Q: The target is a germin-like protein from Coffea arabica: MNLNDYPCKNPSDATSDDFCYKGFMNDNKVFNIYGLSISQATANNFPGLNSLGISMIQAELLKGGVVRPHTHPRASELVVCTKGRILVGFVTTDSVFLYKILKPKMVFVIPQAMLHMVINVGKGNALLYAKLQQSKSRSLFNSTPSVPDAA

The starting minibinder is: MKKKFTVRFRNNSDGTQRTLRMEIRMDGDKATIDLFLHKDDEPNKHPLYRSIIEIPYDSDNDTLKVKEEVE

All structures and binding changes here are computed, not measured in the lab.

How is the predicted favourability of binding affected by N12→P, in a binder loop that only grazes target A113?

A: It goes up sharply. P12 rests against target T93, while binder L64 loses contact with target I101. Proline restricts the backbone and may hold this loop in a shape that suits T93. This mutant becomes the baseline.

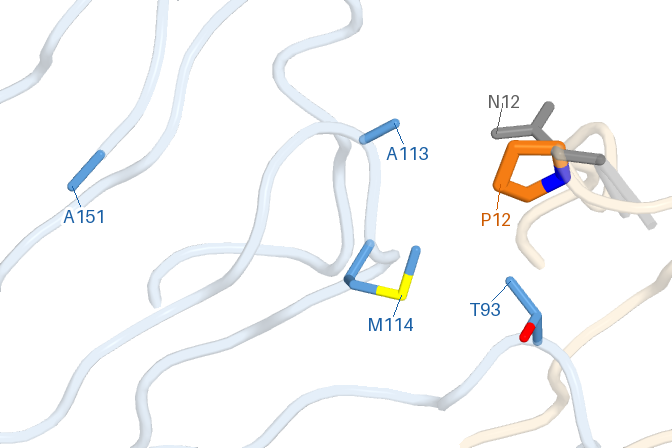
N12→P near target T93, A113 and M114, with the old side chain gray, the new one orange and target residues blue. Here and below, any dashes link polar atoms that lie close in one sampled model; only those that persist from model to model count as bonds in the text.

Q: What verdict would you give N11→Y + L35→Y + I53→L? All are strand positions: N11 touches target T93 and hydrogen-bonds to its backbone, L35 meets target F97, and I53 meets F97 and Y99.

A: Very unfavourable; predicted binding falls steeply, and no reliable bound arrangement emerges. The tyrosines may crowd the interface, but no single mutation can be blamed from this mutant.

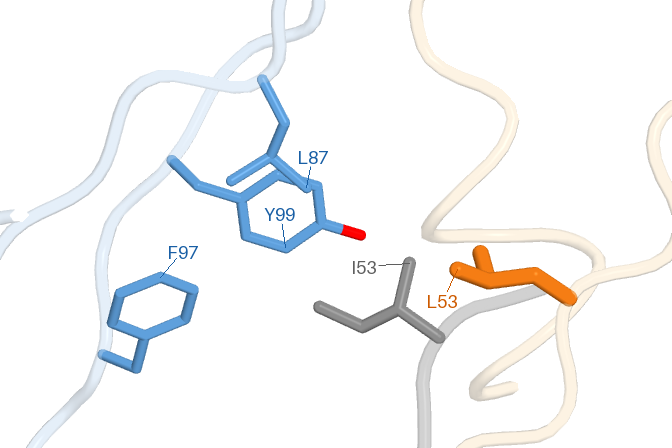
I53→L, overlaid on the earlier pose, with target L87, F97 and Y99.

Q: Does M1→S + N11→S + L48→E make a weaker binder? M1 brushes target G64, N11 bonds to target T93, and L48, in the fourth strand, lies against target S95.

A: Yes, much weaker in the prediction, with no dependable placement. Serine may be too short for asparagine's hydrogen bond, and glutamate brings charge to a packing position, but their effects cannot be separated.

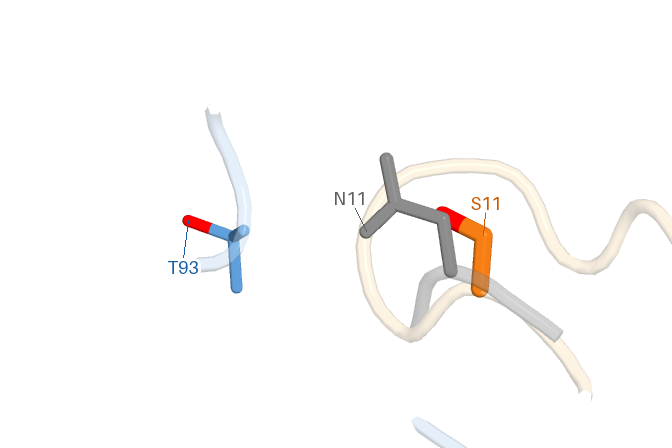
N11→S beside target T93.

Q: What happens to the favourability of binding with N11→Y + P12→Q + M22→Y? N11 and P12 contact target T93, and M22, in the second strand, touches target P69, M117 and I119.

A: It is predicted to drop a long way, leaving the binder's position uncertain. The mutant gives up the helpful proline and adds bulky rings, any of which could contribute.

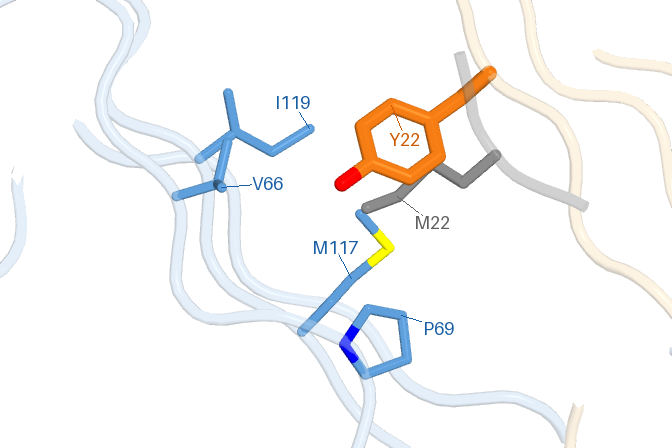
M22→Y among target V66, P69, M117 and I119.

Q: What is your verdict on I53→L alone, in the fourth strand against target F97 and Y99?

A: Strongly unfavourable; modelled binding goes down and no convincing complex forms. The residues are equal in size, so shape probably matters. Isoleucine branches next to the backbone, which suits a strand and may fit these aromatic rings better. This mutation could have been enough to sink the earlier mutant containing it.

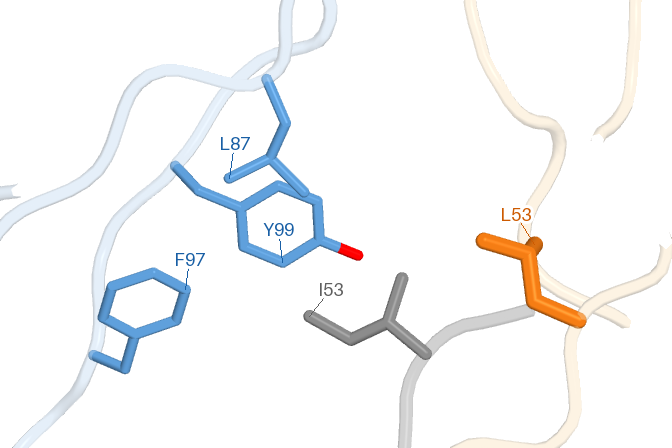
I53→L alone, overlaid on the earlier pose, with target L87, F97 and Y99.

Q: Would A31→V, in the third strand and touching target V121, weaken binding?

A: No, it is predicted to be stronger. V31 still meets V121, while binder I33 gains contact with target L87 and binder L64 with target Y99. Valine likely fills this hydrophobic spot more fully and steadies the strand. It joins P12 in the baseline.

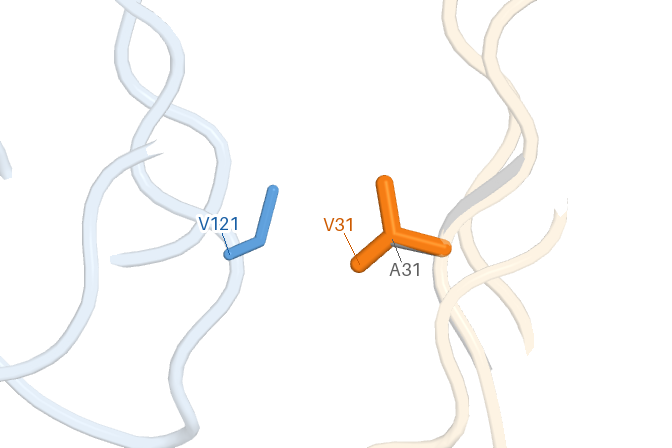
A31→V beside target V121.

Q: How does L35→R affect the favourability of binding? That third-strand leucine sits against target F97.

A: Computed favourability falls heavily, with no trustworthy pose. Burying a charge against a hydrophobic surface is the likely cost.

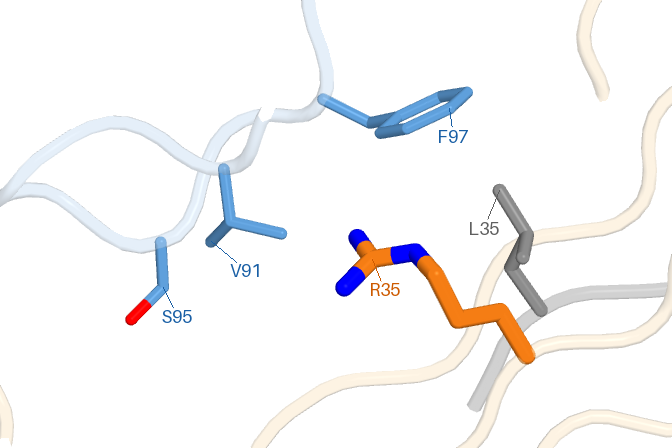
L35→R near target V91, S95 and F97.

Q: How would you judge K3→R + S13→K + I55→V? K3, in the first strand, hydrogen-bonds to the backbone of target G64. Loop residue S13 touches target T93, and I55, in the fourth strand, touches target I101 and V121.

A: Favourable; predicted binding goes up. R3 keeps the G64 bond, adds one to the backbone of target I33 and lies against target Y34. K13 keeps T93 and forms a salt bridge with target D94, while V55 retains isoleucine's partners.

Elsewhere, binder P12 reaches target M114 and binder S59 makes a backbone hydrogen bond with target R85, though binder I33 loses target L87. The new polar contacts plausibly help, but the credit belongs to the set, which enters the baseline together.

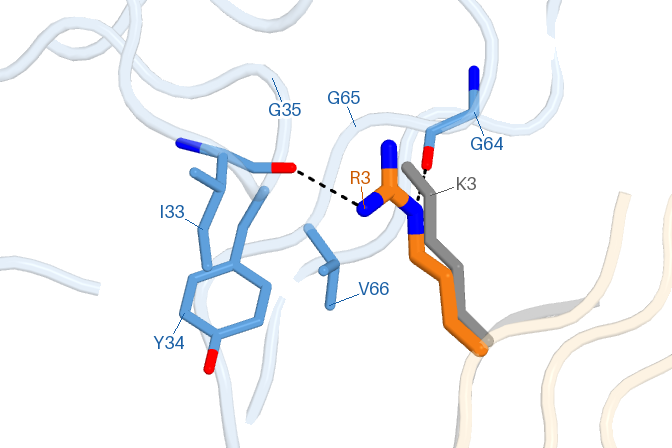
K3→R with target I33, Y34, G35, G64, G65 and V66.

Q: Is the binder weaker with F5→L + L20→I + L48→F? In the strands, F5 touches target Y34, V66, R68 and P69, L20 touches target P69 and L115, and L48 touches target S95.

A: Yes, it is expected to be far weaker. L5 no longer reaches P69, while I20 and F48 keep the old partners. Binder P12 also loses target M114, and binder Y49 loses target V96. Losing the broad ring at position 5 may matter, but it is not isolated here.

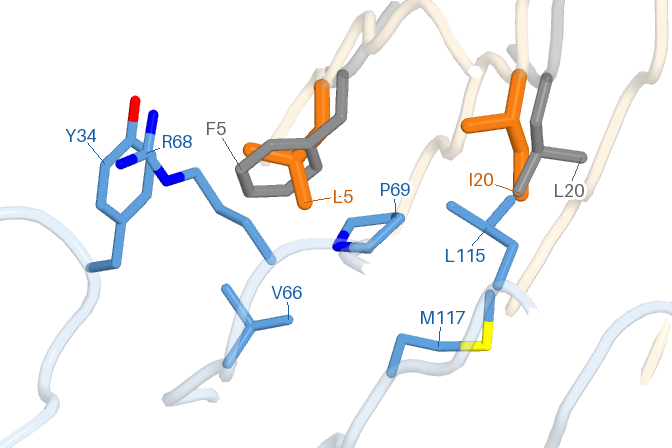
F5→L and L20→I with target Y34, V66, R68, P69, L115 and M117.

Q: What does N11→H do to the favourability of binding, given that N11 touches target T93 and bonds to its backbone?

A: It goes down in the prediction. H11 preserves both interactions, but neighbouring P12 comes away from target T93 and M114. The ring may nudge the loop aside, so keeping a hydrogen bond seems insufficient if the neighbours lose their fit.

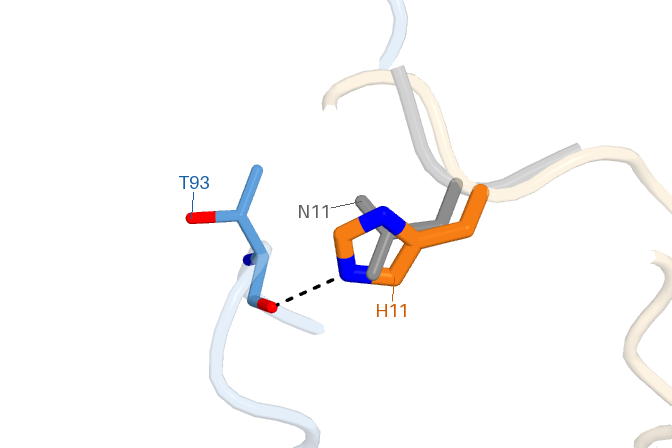
N11→H beside target T93.

Q: What verdict goes to K13→W + L37→F + Y49→D? K13 touches target T93 and pairs with D94. In the strands, L37 meets target S95, and Y49 meets target V96 and F97.

A: Very unfavourable; predicted binding plunges, and the binder finds no clear position. Tryptophan cannot make the salt bridge, phenylalanine adds bulk, and aspartate replaces an aromatic contact with charge. Any of these could be responsible.

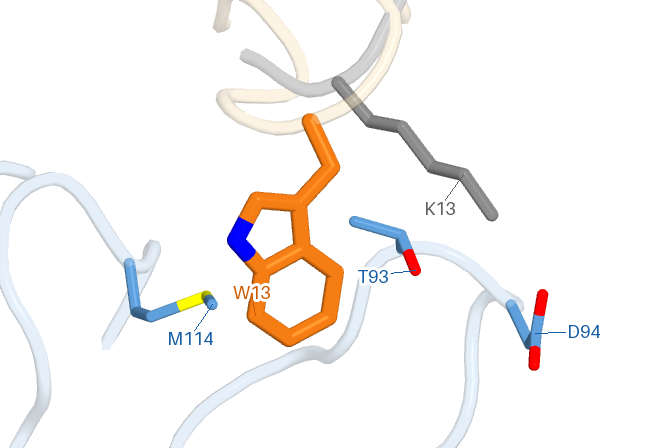
K13→W near target T93, D94 and M114.

Q: Might F9→K + N11→P + L37→Q weaken the binder? F9, in the first strand, lies against target L115, N11 bonds to target T93, and L37 touches target S95.

A: Yes, greatly, according to the prediction, which yields no reliable complex. Two hydrophobic side chains turn polar, and proline lacks asparagine's hydrogen-bond donors and may distort the strand. Their shares are unknown.

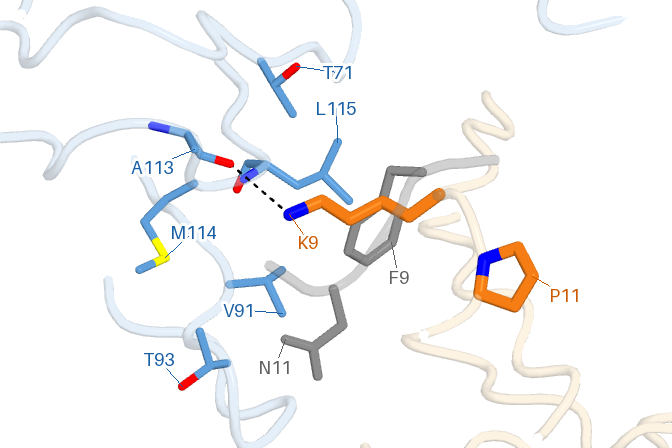
F9→K and N11→P with target T71, V91, T93, A113, M114 and L115.

Q: How does favourability respond to L20→I alone, in the second strand against target P69 and L115?

A: Its computed value goes down. I20 keeps L115 but loses P69. Leucine's shape may span the pair better, although I20 does reach P69 in the earlier combination, so that lost contact is only a tentative explanation.

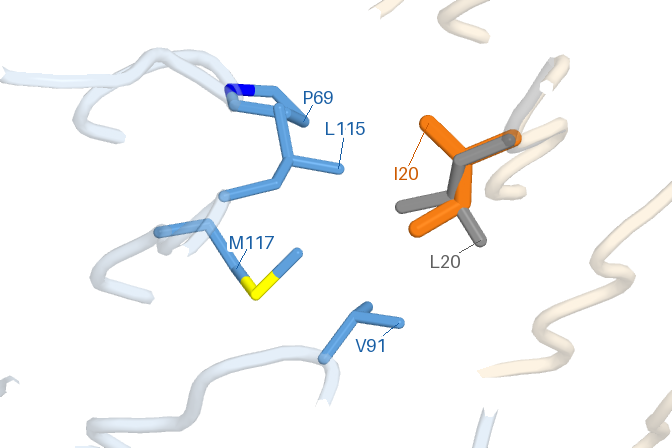
L20→I with target P69, V91, L115 and M117.

Q: And your verdict on I24→V, in the second strand against target V66 and I119?

A: Neutral; predicted binding is about flat. V24 keeps both partners, suggesting that a smaller branched side chain suffices. Binder M26 gains target K63, and binder N61 gains target K100 and a hydrogen bond to the I101 backbone. Meanwhile binder Y49 loses target V96, and binder P56 loses its backbone bond with target R85. The baseline keeps I24.

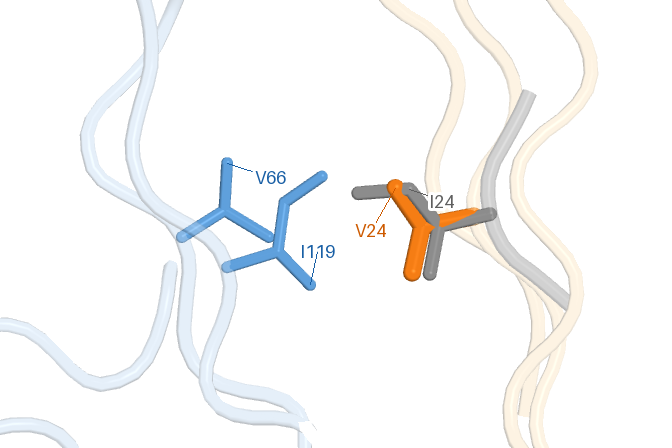
I24→V beside target V66 and I119.

Q: Does L20→R + V31→K + D62→Q give a weaker binder? L20 touches target P69 and L115, V31 touches target V121, and loop residue D62 hydrogen-bonds to target Y99.

A: Yes, a far weaker one as modelled. The binder shifts, and none of the new residues holds a consistent contact with the target. Binder N11 leaves target T93, and binder I24 trades target V66 for M117. Binder V7 and F9 pick up target L115 and T71, respectively. Charges facing hydrophobic patches probably disfavour the original placement, though the mutations' effects are mixed together.

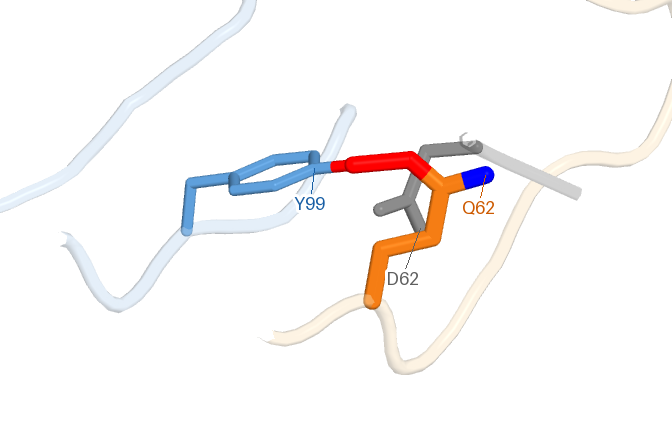
D62→Q near target Y99, with the old binder overlaid on the new pose.

Q: How is the favourability of binding affected by F9→V, at the first strand's contact with target L115?

A: It is predicted to go down sharply. V9 still touches L115, and the only loss is binder S59's backbone bond with target R85, elsewhere in the interface. The contacts explain little here, though valine may cover the surface less fully than a ring.

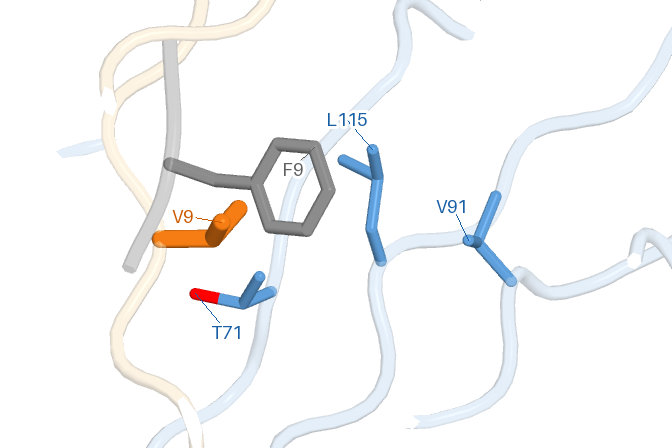
F9→V with target T71, V91 and L115.

Q: What verdict would you give M22→Y alone, where methionine touches target P69, M117 and I119?

A: Strongly unfavourable; expected binding goes down, with no credible bound pose. Flexible methionine can probably bend among these residues where a rigid ring with a polar tip cannot. That also fits the earlier combination containing Y22.

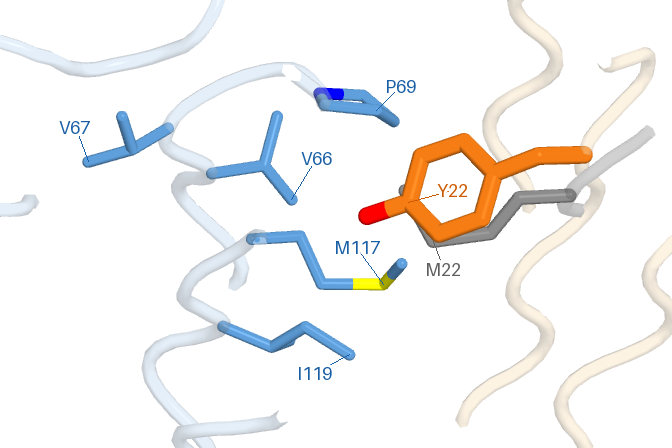
M22→Y with target V66, V67, P69, M117 and I119.

Q: Which design comes out best overall?

A: The baseline carrying K3→R + N12→P + S13→K + A31→V + I55→V, which has a confidently modelled interface and far better predicted binding than the start: MKRKFTVRFRNPKDGTQRTLRMEIRMDGDKVTIDLFLHKDDEPNKHPLYRSIIEVPYDSDNDTLKVKEEVE

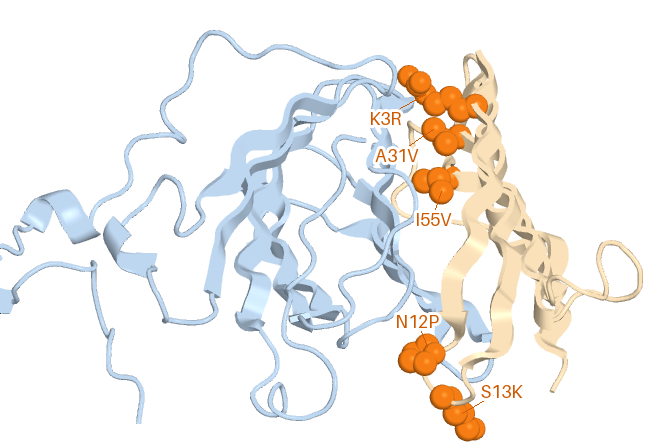
The final complex, with the target pale blue, the binder pale orange and side chains that differ from the start as orange spheres.

Q: What does this target want from a binder?

A: The predictions favour strands presenting closely fitted hydrophobic side chains. On the binder, that means large F9 against target L115, leucine at 20 against P69 and L115, and flexible M22 among P69, M117 and I119. It also means uncharged L35 against target F97, isoleucine at 53 against F97 and Y99, and valine rather than alanine at 31 against V121. Position 24 accepts isoleucine or valine. F5 contacts a broad patch around target Y34 and V66, though its importance is not isolated.

Around target T93, they favour compact, hydrogen-bonding N11 followed by rigid P12 on the binder. Binder R3 reaching the target backbone and K13 pairing with target D94 are favoured as a set with V55.

They argue against charge on the hydrophobic face, rings at binder positions 11 and 22, and shrinking F9. Even swapping leucine and isoleucine, at 20 or 53, lowers predicted binding.